Client: The target is a glycosyltransferase family 2 protein from Bacteroidaceae: MNTPLVSIIIPAYNATEYIEAMLDCIIGQTYKNIEVILINDGSTDDTLDKIQKYASLDSRIVVLDVPNGGVSHARNLGIKRAKEENLLFFFDSDDIVDAYAVEHCINYMASNHTPCGHLWV

The starting minibinder is: QKFKDYFFFIFIEFYPDGSIRSVTVVAMPDKLDSLYFPNALAFKSLKEMEEYAEKVDNPKVKEALKRQIDLLKEAAQ

Computed backbone of the complex, before any changes:
């Protein structure tokens, strides 16, 4: 199956309590053709240390470490870093998603249902 | 504007009790449409997606979706 590359854009600011659970969800996706762009938005806790540890273990993860500028600015930086032809998925640092979330979304878009898809987990 | 040549798709995950697990916006460069998603139905602009969000009946879904759209509009600046 021909599978497009997906860029997952995740801003993170003082997300130490939930960033690891979120990243476990992302690296565990059944859809493998992903790049993960994590933007550390000037965190003052150990968020950066945690995301750098994940990046050392999974080569699909890119970390951008920047001064605090807010979620929208961080998303902008992620958009600019993403490969030009990629689908862009926007996740928050405290999201929990099903292991099939990306694959299901891609399949839903391909099946011509509606511009709004759902997954019951 | 940064998202001029993108189509948009909304994806929502629910817990078994019907509460929102996540709301995600997907931005698709229109170049991908013909190759991977030739028949996909998608919003053709952030404005079109915003108009959809205003008509959503579920207030928790509406609020979550509007938040994601507003953040993308600001990111597109």
């Amino acid at each position: 199956m021909n599978t497009p590359l997906v860029s997952i854009i995740i801003p993170a600011y003082n997300a130490t309590e939930y960033i690891e659970a979120m990243l476990d969800c992302i690296i565990g996706q059944t859809y493998k053709n992903i790049e993960v762009i994590l933007i550390n938005d000037g965190s003052t806790d150990d968020t950066l240390d945690k995301i750098q540890k994940y990046a050392s273990l999974d080569s699909r993860i890119v970390v951008l470490d920047v001064p605090n500028g807010g979620v929208s600015h961080a998303r902008n930086l992620g958009i600019k870093r993403a490969k030009e032809e990629n689908l862009l998925f926007f996740f928050d640092s405290d999201d929990i998603v099903d292991a099939y979330a990306v694959e299901h979304c891609i399949n839903y878009m391909a099946s011509n249902h509606t511009p709004c898809g759902h997954l019951w987990v | 504007q940064k998202f001029k040549d993108y189509f948009f798709f909304i994806f929502i995950e629910f817990y078994p009790d019907g509460s929102i697990r996540s709301v995600t916006v997907v931005a698709m460069p229109d170049k991908l449409d013909s190759l991977y998603f030739p028949n996909a139905l998608a919003f053709k602009s952030l404005k079109e997606m915003e108009e959809y969000a205003e008509k959503v009946d579920n207030p928790k879904v509406k609020e979550a979706l509007k938040r994601q759209i507003d953040l993308l509009k600001e990111a597109a600046q």

Consultant: All structures and binding outcomes here are computational estimates, and none has been measured.

Client: Does the binder bind better with V25Y/P29H?

Consultant: No, it is predicted to bind far worse. Binder V25, in strand 2, shares a backbone hydrogen bond with target F90, while P29 rests against target E85 and N86. The variant cannot be placed reliably. Bulky rings may disturb this strand pairing, but either swap could be responsible.

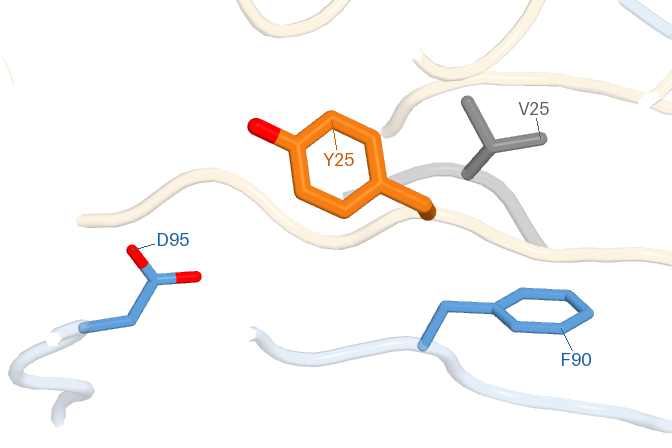
V25Y near target F90 and D95, with the old side chain gray, the new one orange and target residues blue. In every panel, a dashed line is a polar contact in that particular model; a bond that most other predictions lack is treated as absent in the text.

Client: How would you describe the impact of S22L/L41T?

Consultant: Strongly negative, the predictions say. Binder S22 only grazes target D95, I96 and V97, and L41 leans on target T114. With no trustworthy bound structure, the contacts leave the loss unexplained.

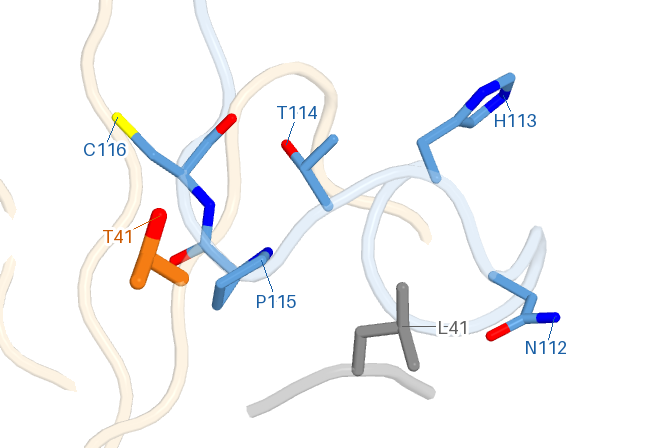
L41T, overlaid on the earlier pose, beside target H113, T114 and P115.

Client: How does Y15I/V26Q compare with the working design?

Consultant: It probably underperforms by a wide margin. Binder Y15 just brushes target W120 and V121, whereas V26 nestles against target F89 and M109. The new contacts are uncertain, but burying a polar amide among those greasy side chains is a plausible cost.

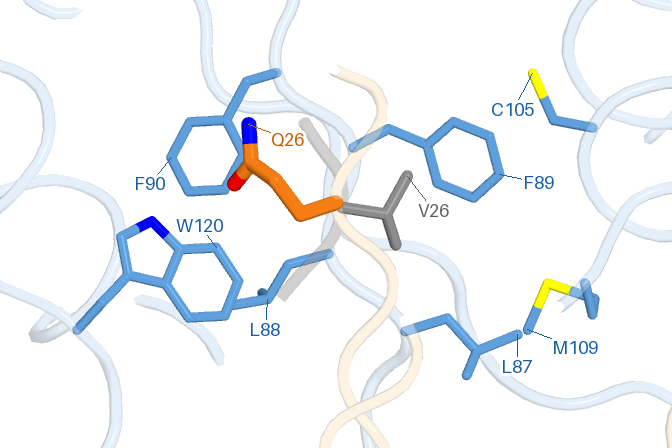
V26Q with target F89, M109 and their neighbors.

Client: Is binding increased, decreased or unchanged with S22E/F37V?

Consultant: Sharply decreased, as modelled, with no dependable docking. Binder F37 fills a hydrophobic patch formed by target P4, L87, I106, M109 and A110. Valine is probably too small to span it, though the new charge at binder position 22 could also hurt.

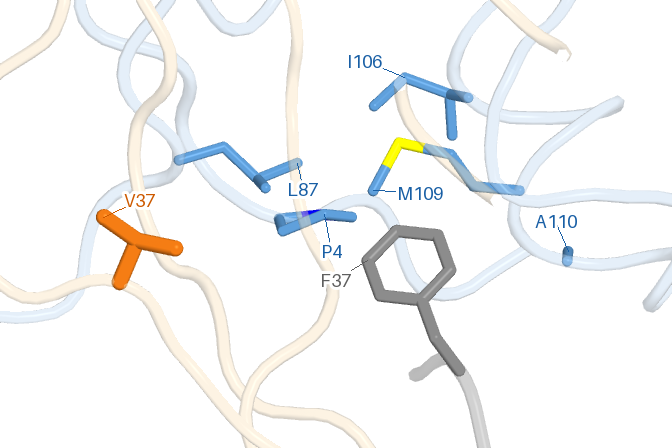
F37V, overlaid on the earlier pose, among target P4, L87, I106, M109 and A110.

Client: What does M28E/A42W do to binding?

Consultant: It greatly weakens predicted binding and leaves the binder's placement unclear. Binder M28 lies against target L87, and A42 scarcely reaches target P115. Glutamate would put a charge beside a nonpolar surface, and tryptophan may not fit where alanine does.

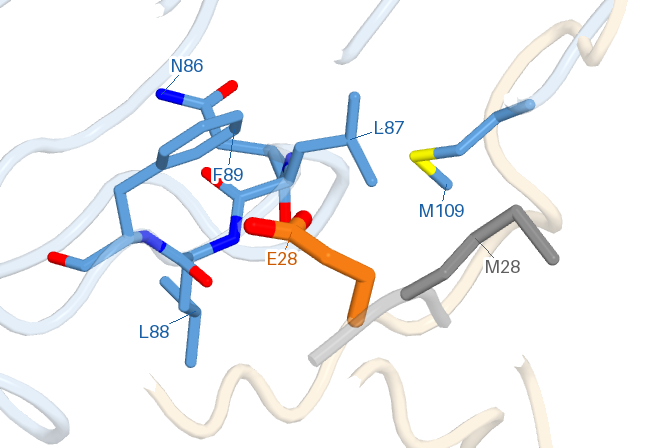
M28E, overlaid on the earlier pose, near target L87, F89 and M109.

Client: Does F11L/L32K make a better binder?

Consultant: No, a far worse one is predicted, without a convincing complex. Binder F11 contacts target H104, C105, G117 and L119, and L32 covers target L87. Shrinking one and charging the other may both erode hydrophobic packing. The starting sequence remains the working design.

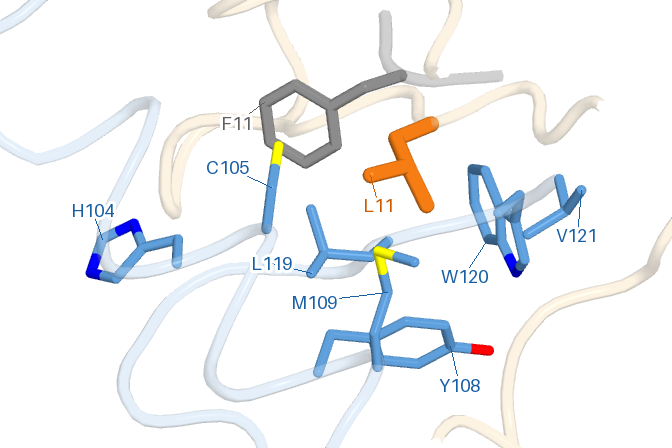
F11L near target H104, C105 and L119.

Client: What impact does V25I/L41T have?

Consultant: Positive, most likely, and it becomes the working design. Binder I25 keeps the backbone bond to target F90. T41 trades packing against target T114 for contact with H113 and P115, adding a hydrogen bond to the H113 backbone that leucine's side chain cannot make. Binder F11 shifts from target H104 to Y108 and M109, while binder K31 loses its salt bridge to target E85. Neither swap earns sole credit, but T41's presence here points to S22L as the likelier problem in the second trial.

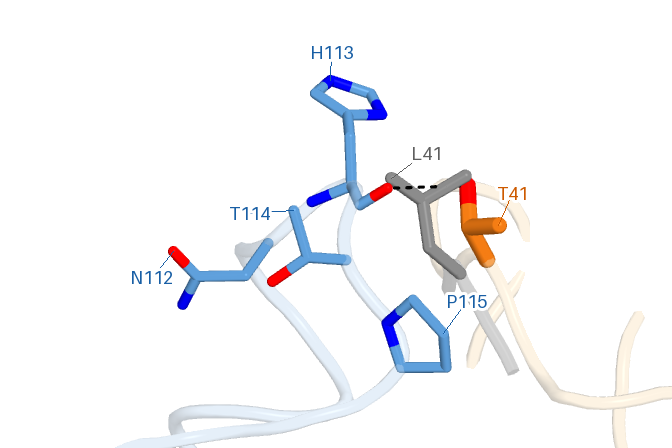
L41T beside target N112, H113, T114 and P115.

Client: Evaluate I10L/T24A against the working design.

Consultant: It probably underperforms. Binder L10 retains the backbone bonds to target P115 and G117 and the contact with C116, and A24, like threonine, touches target F91. The partners are unchanged, so they don't explain the drop. Both swaps remove beta-branched residues, which generally favor strands.

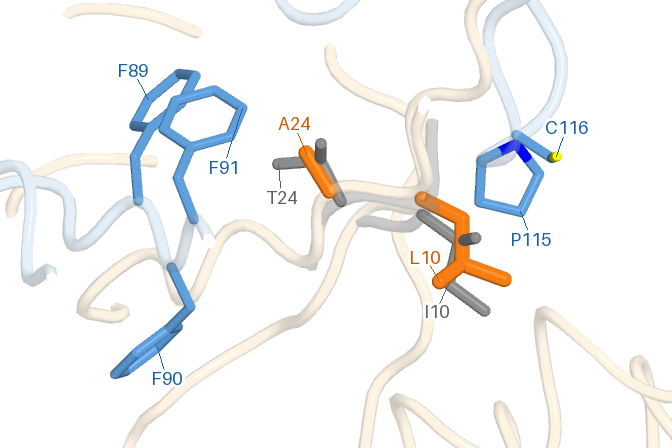
I10L/T24A with target F91, P115 and C116.

Client: Classify the effect of K2Y/R21E on binding.

Consultant: Greatly decreased, by prediction. Binder K2 sits near the like charge of target K80, while R21 hydrogen-bonds to the backbone of target I96 and lies along I96 and V121. No reliable arrangement emerges for the variant. Glutamate cannot donate that hydrogen bond, which may outweigh any relief from repulsion.

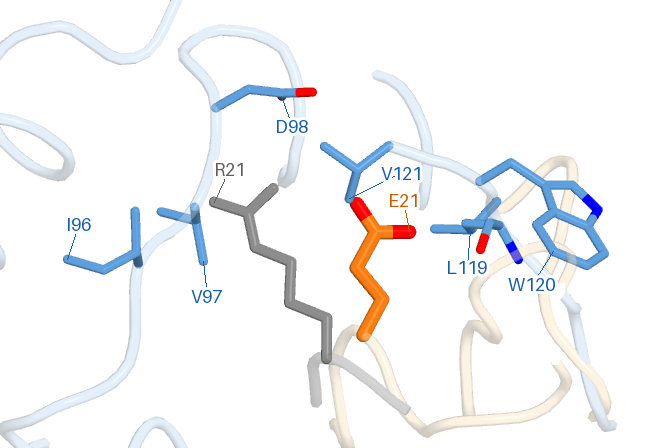
R21E, overlaid on the earlier pose, near target I96, D98 and V121.

Client: What happens to binding with F3L/I20V?

Consultant: It is predicted to strengthen, so both swaps join the working design. Binder F3 touches target I79 and L88; leucine keeps I79, and binder Y6 picks up L88. Binder position 20 has no lasting target contact either way. The smaller leucine may let Y6 settle in, though the trial doesn't separate the swaps.

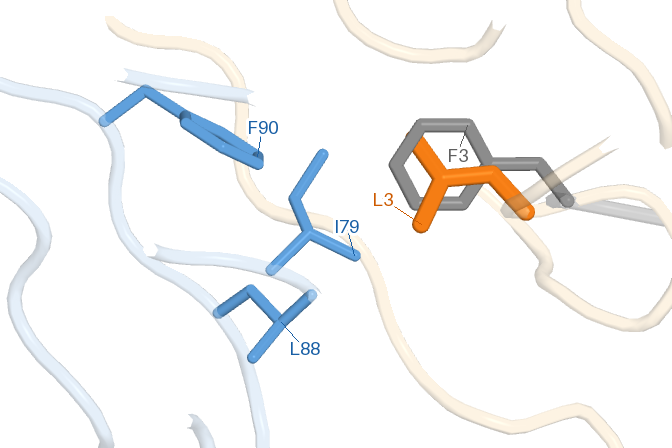
F3L beside target I79, L88 and F90.

Client: Is binding better with M28L/E74Q?

Consultant: No, it is expected to be worse. Binder L28 still meets target L87, and Q74 still hydrogen-bonds to target S72. Binder T41 slips off target P115, but the contacts offer little further explanation.

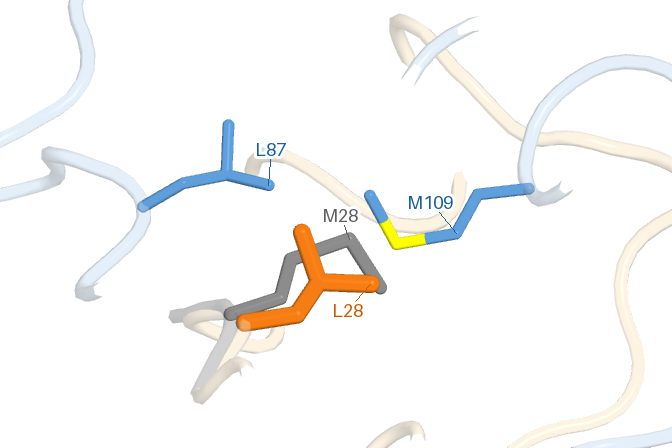
M28L near target L87 and M109.

Client: How would you describe the effect of V26A/F43V?

Consultant: Very negative, most likely, and the binder docks differently. Binder position 26 moves from target F89 and M109 to L88 and F90, and position 43 loses its hold on target P115. The smaller side chains may leave too little bulk to anchor the original arrangement.

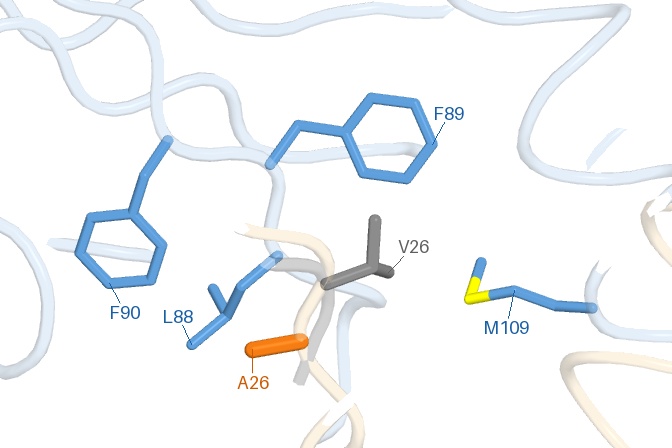
V26A with target L88, F89, F90 and M109.

Client: How does E13F/L72M measure up to the working design?

Consultant: It probably outperforms it, and both swaps carry forward. Binder E13 touches target L119, whereas phenylalanine also reaches target V97 and A101, a nonpolar patch that should suit a ring better than a carboxylate. Binder M72 keeps leucine's contact with target F90 and adds R75, and binder L71 gains target V71. Either swap may contribute.

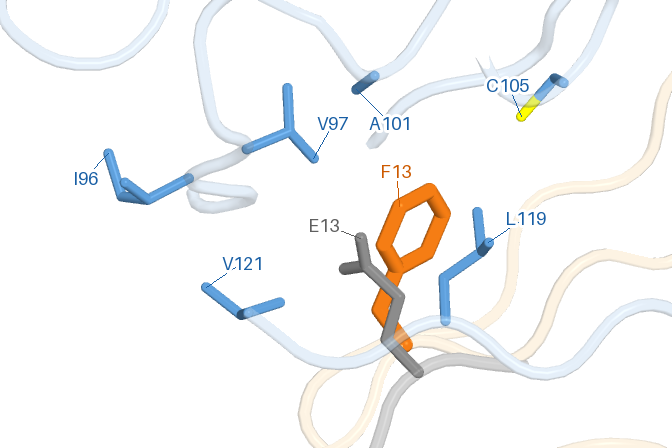
E13F among target V97, A101 and L119.

Client: How would you classify binding with I25G/Y36E?

Consultant: Markedly decreased in the predictions. Binder G25 keeps the backbone bond to target F90, but glycine's flexibility may loosen the strand. Y36 covers target M1, N2 and P4, while glutamate merely skims the last two. Binder helix 3 also loses hydrogen bonds to target D92 and S72.

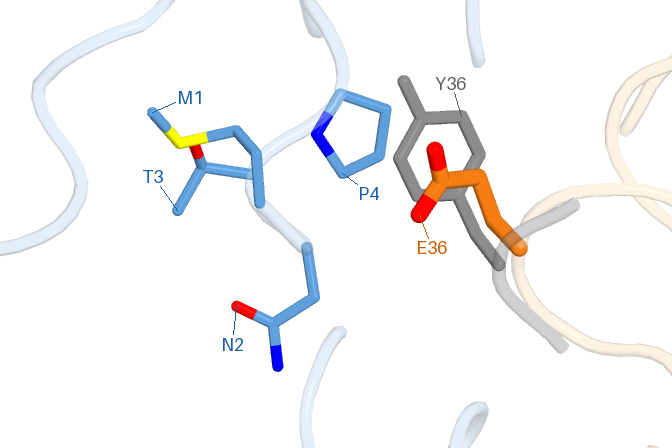
Y36E near target M1, N2, T3 and P4.

Client: What does Y36R/R67M do?

Consultant: Nothing notable; predicted binding holds steady, and the working design stays. Of tyrosine's partners, binder R36 keeps only target N2, and M67 gives up the salt bridge to target D92. Neither that ring nor that bridge seems essential, so the previous trial's loss may reflect glycine or glutamate more than the missing tyrosine.

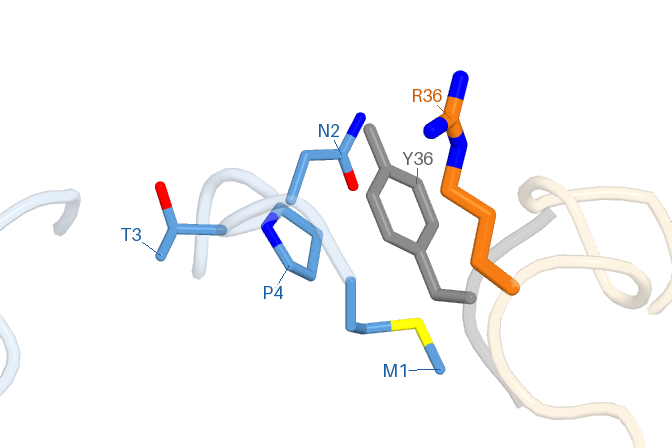
Y36R near target M1, N2, T3 and P4.

Client: Does A27S/A42M improve binding?

Consultant: No, computed binding is far worse. Binder S27 keeps the backbone bond to target L88 but loses alanine's packing against it, while M42, like alanine, hardly reaches target P115. A hydroxyl may be unwelcome beside L88, or methionine may crowd the binder's own fold.

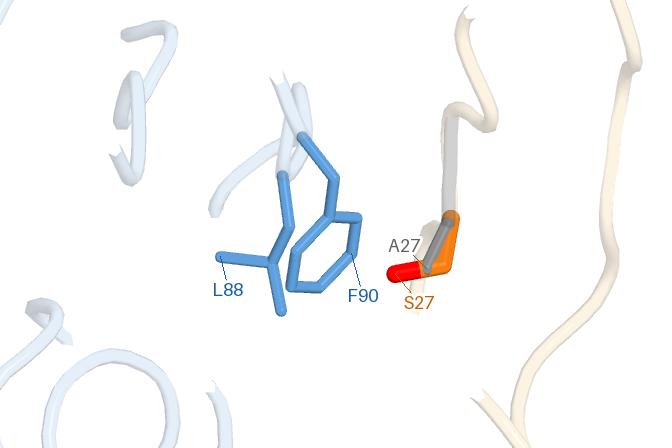
A27S beside target L88 and F90.

Client: Which design is best overall?

Consultant: The one carrying F3L/E13F/I20V/V25I/L41T/L72M, predicted to bind far better than the start, with a confidently modelled interface: QKLKDYFFFIFIFFYPDGSVRSVTIVAMPDKLDSLYFPNATAFKSLKEMEEYAEKVDNPKVKEALKRQIDLMKEAAQ

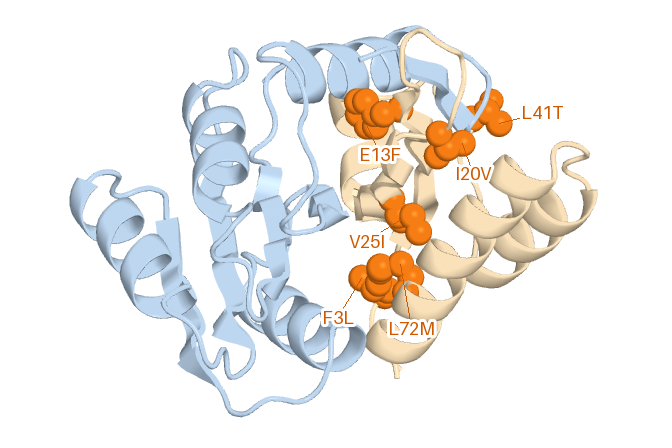
The whole final complex, with the target pale blue, the binder pale orange and side chains that differ from the start as orange spheres.

Client: What does this target want from a binder?

Consultant: The predictions favor two paired strands with hydrophobic packing around them. Binder I10, I12 and F14 make backbone bonds along target P115 to V121, while binder I25 and A27 pair with target F90 and L88. Aromatic rings suit binder positions 11, 13 and 37, against the target's nonpolar surfaces around M109, V97 and L87. Nonpolar side chains also suit binder positions 3, 26, 27, 28, 32, 43 and 72, and beta-branched ones suit 10, 24 and 25. The favored polar residues include binder R21 and T41, which bond to the target's backbone, and Q68 and E74, which reach target R75, D92 and S72.

Since every trial pairs two swaps, advice on single positions is an inference. With that caveat, the predictions favor keeping polar or charged groups out of binder positions 26, 27, 28 and 32, and not shrinking the rings at 11, 37 and 43. They also argue against glycine or tyrosine at 25, a reversed charge at 21, and added bulk at 22 or 42.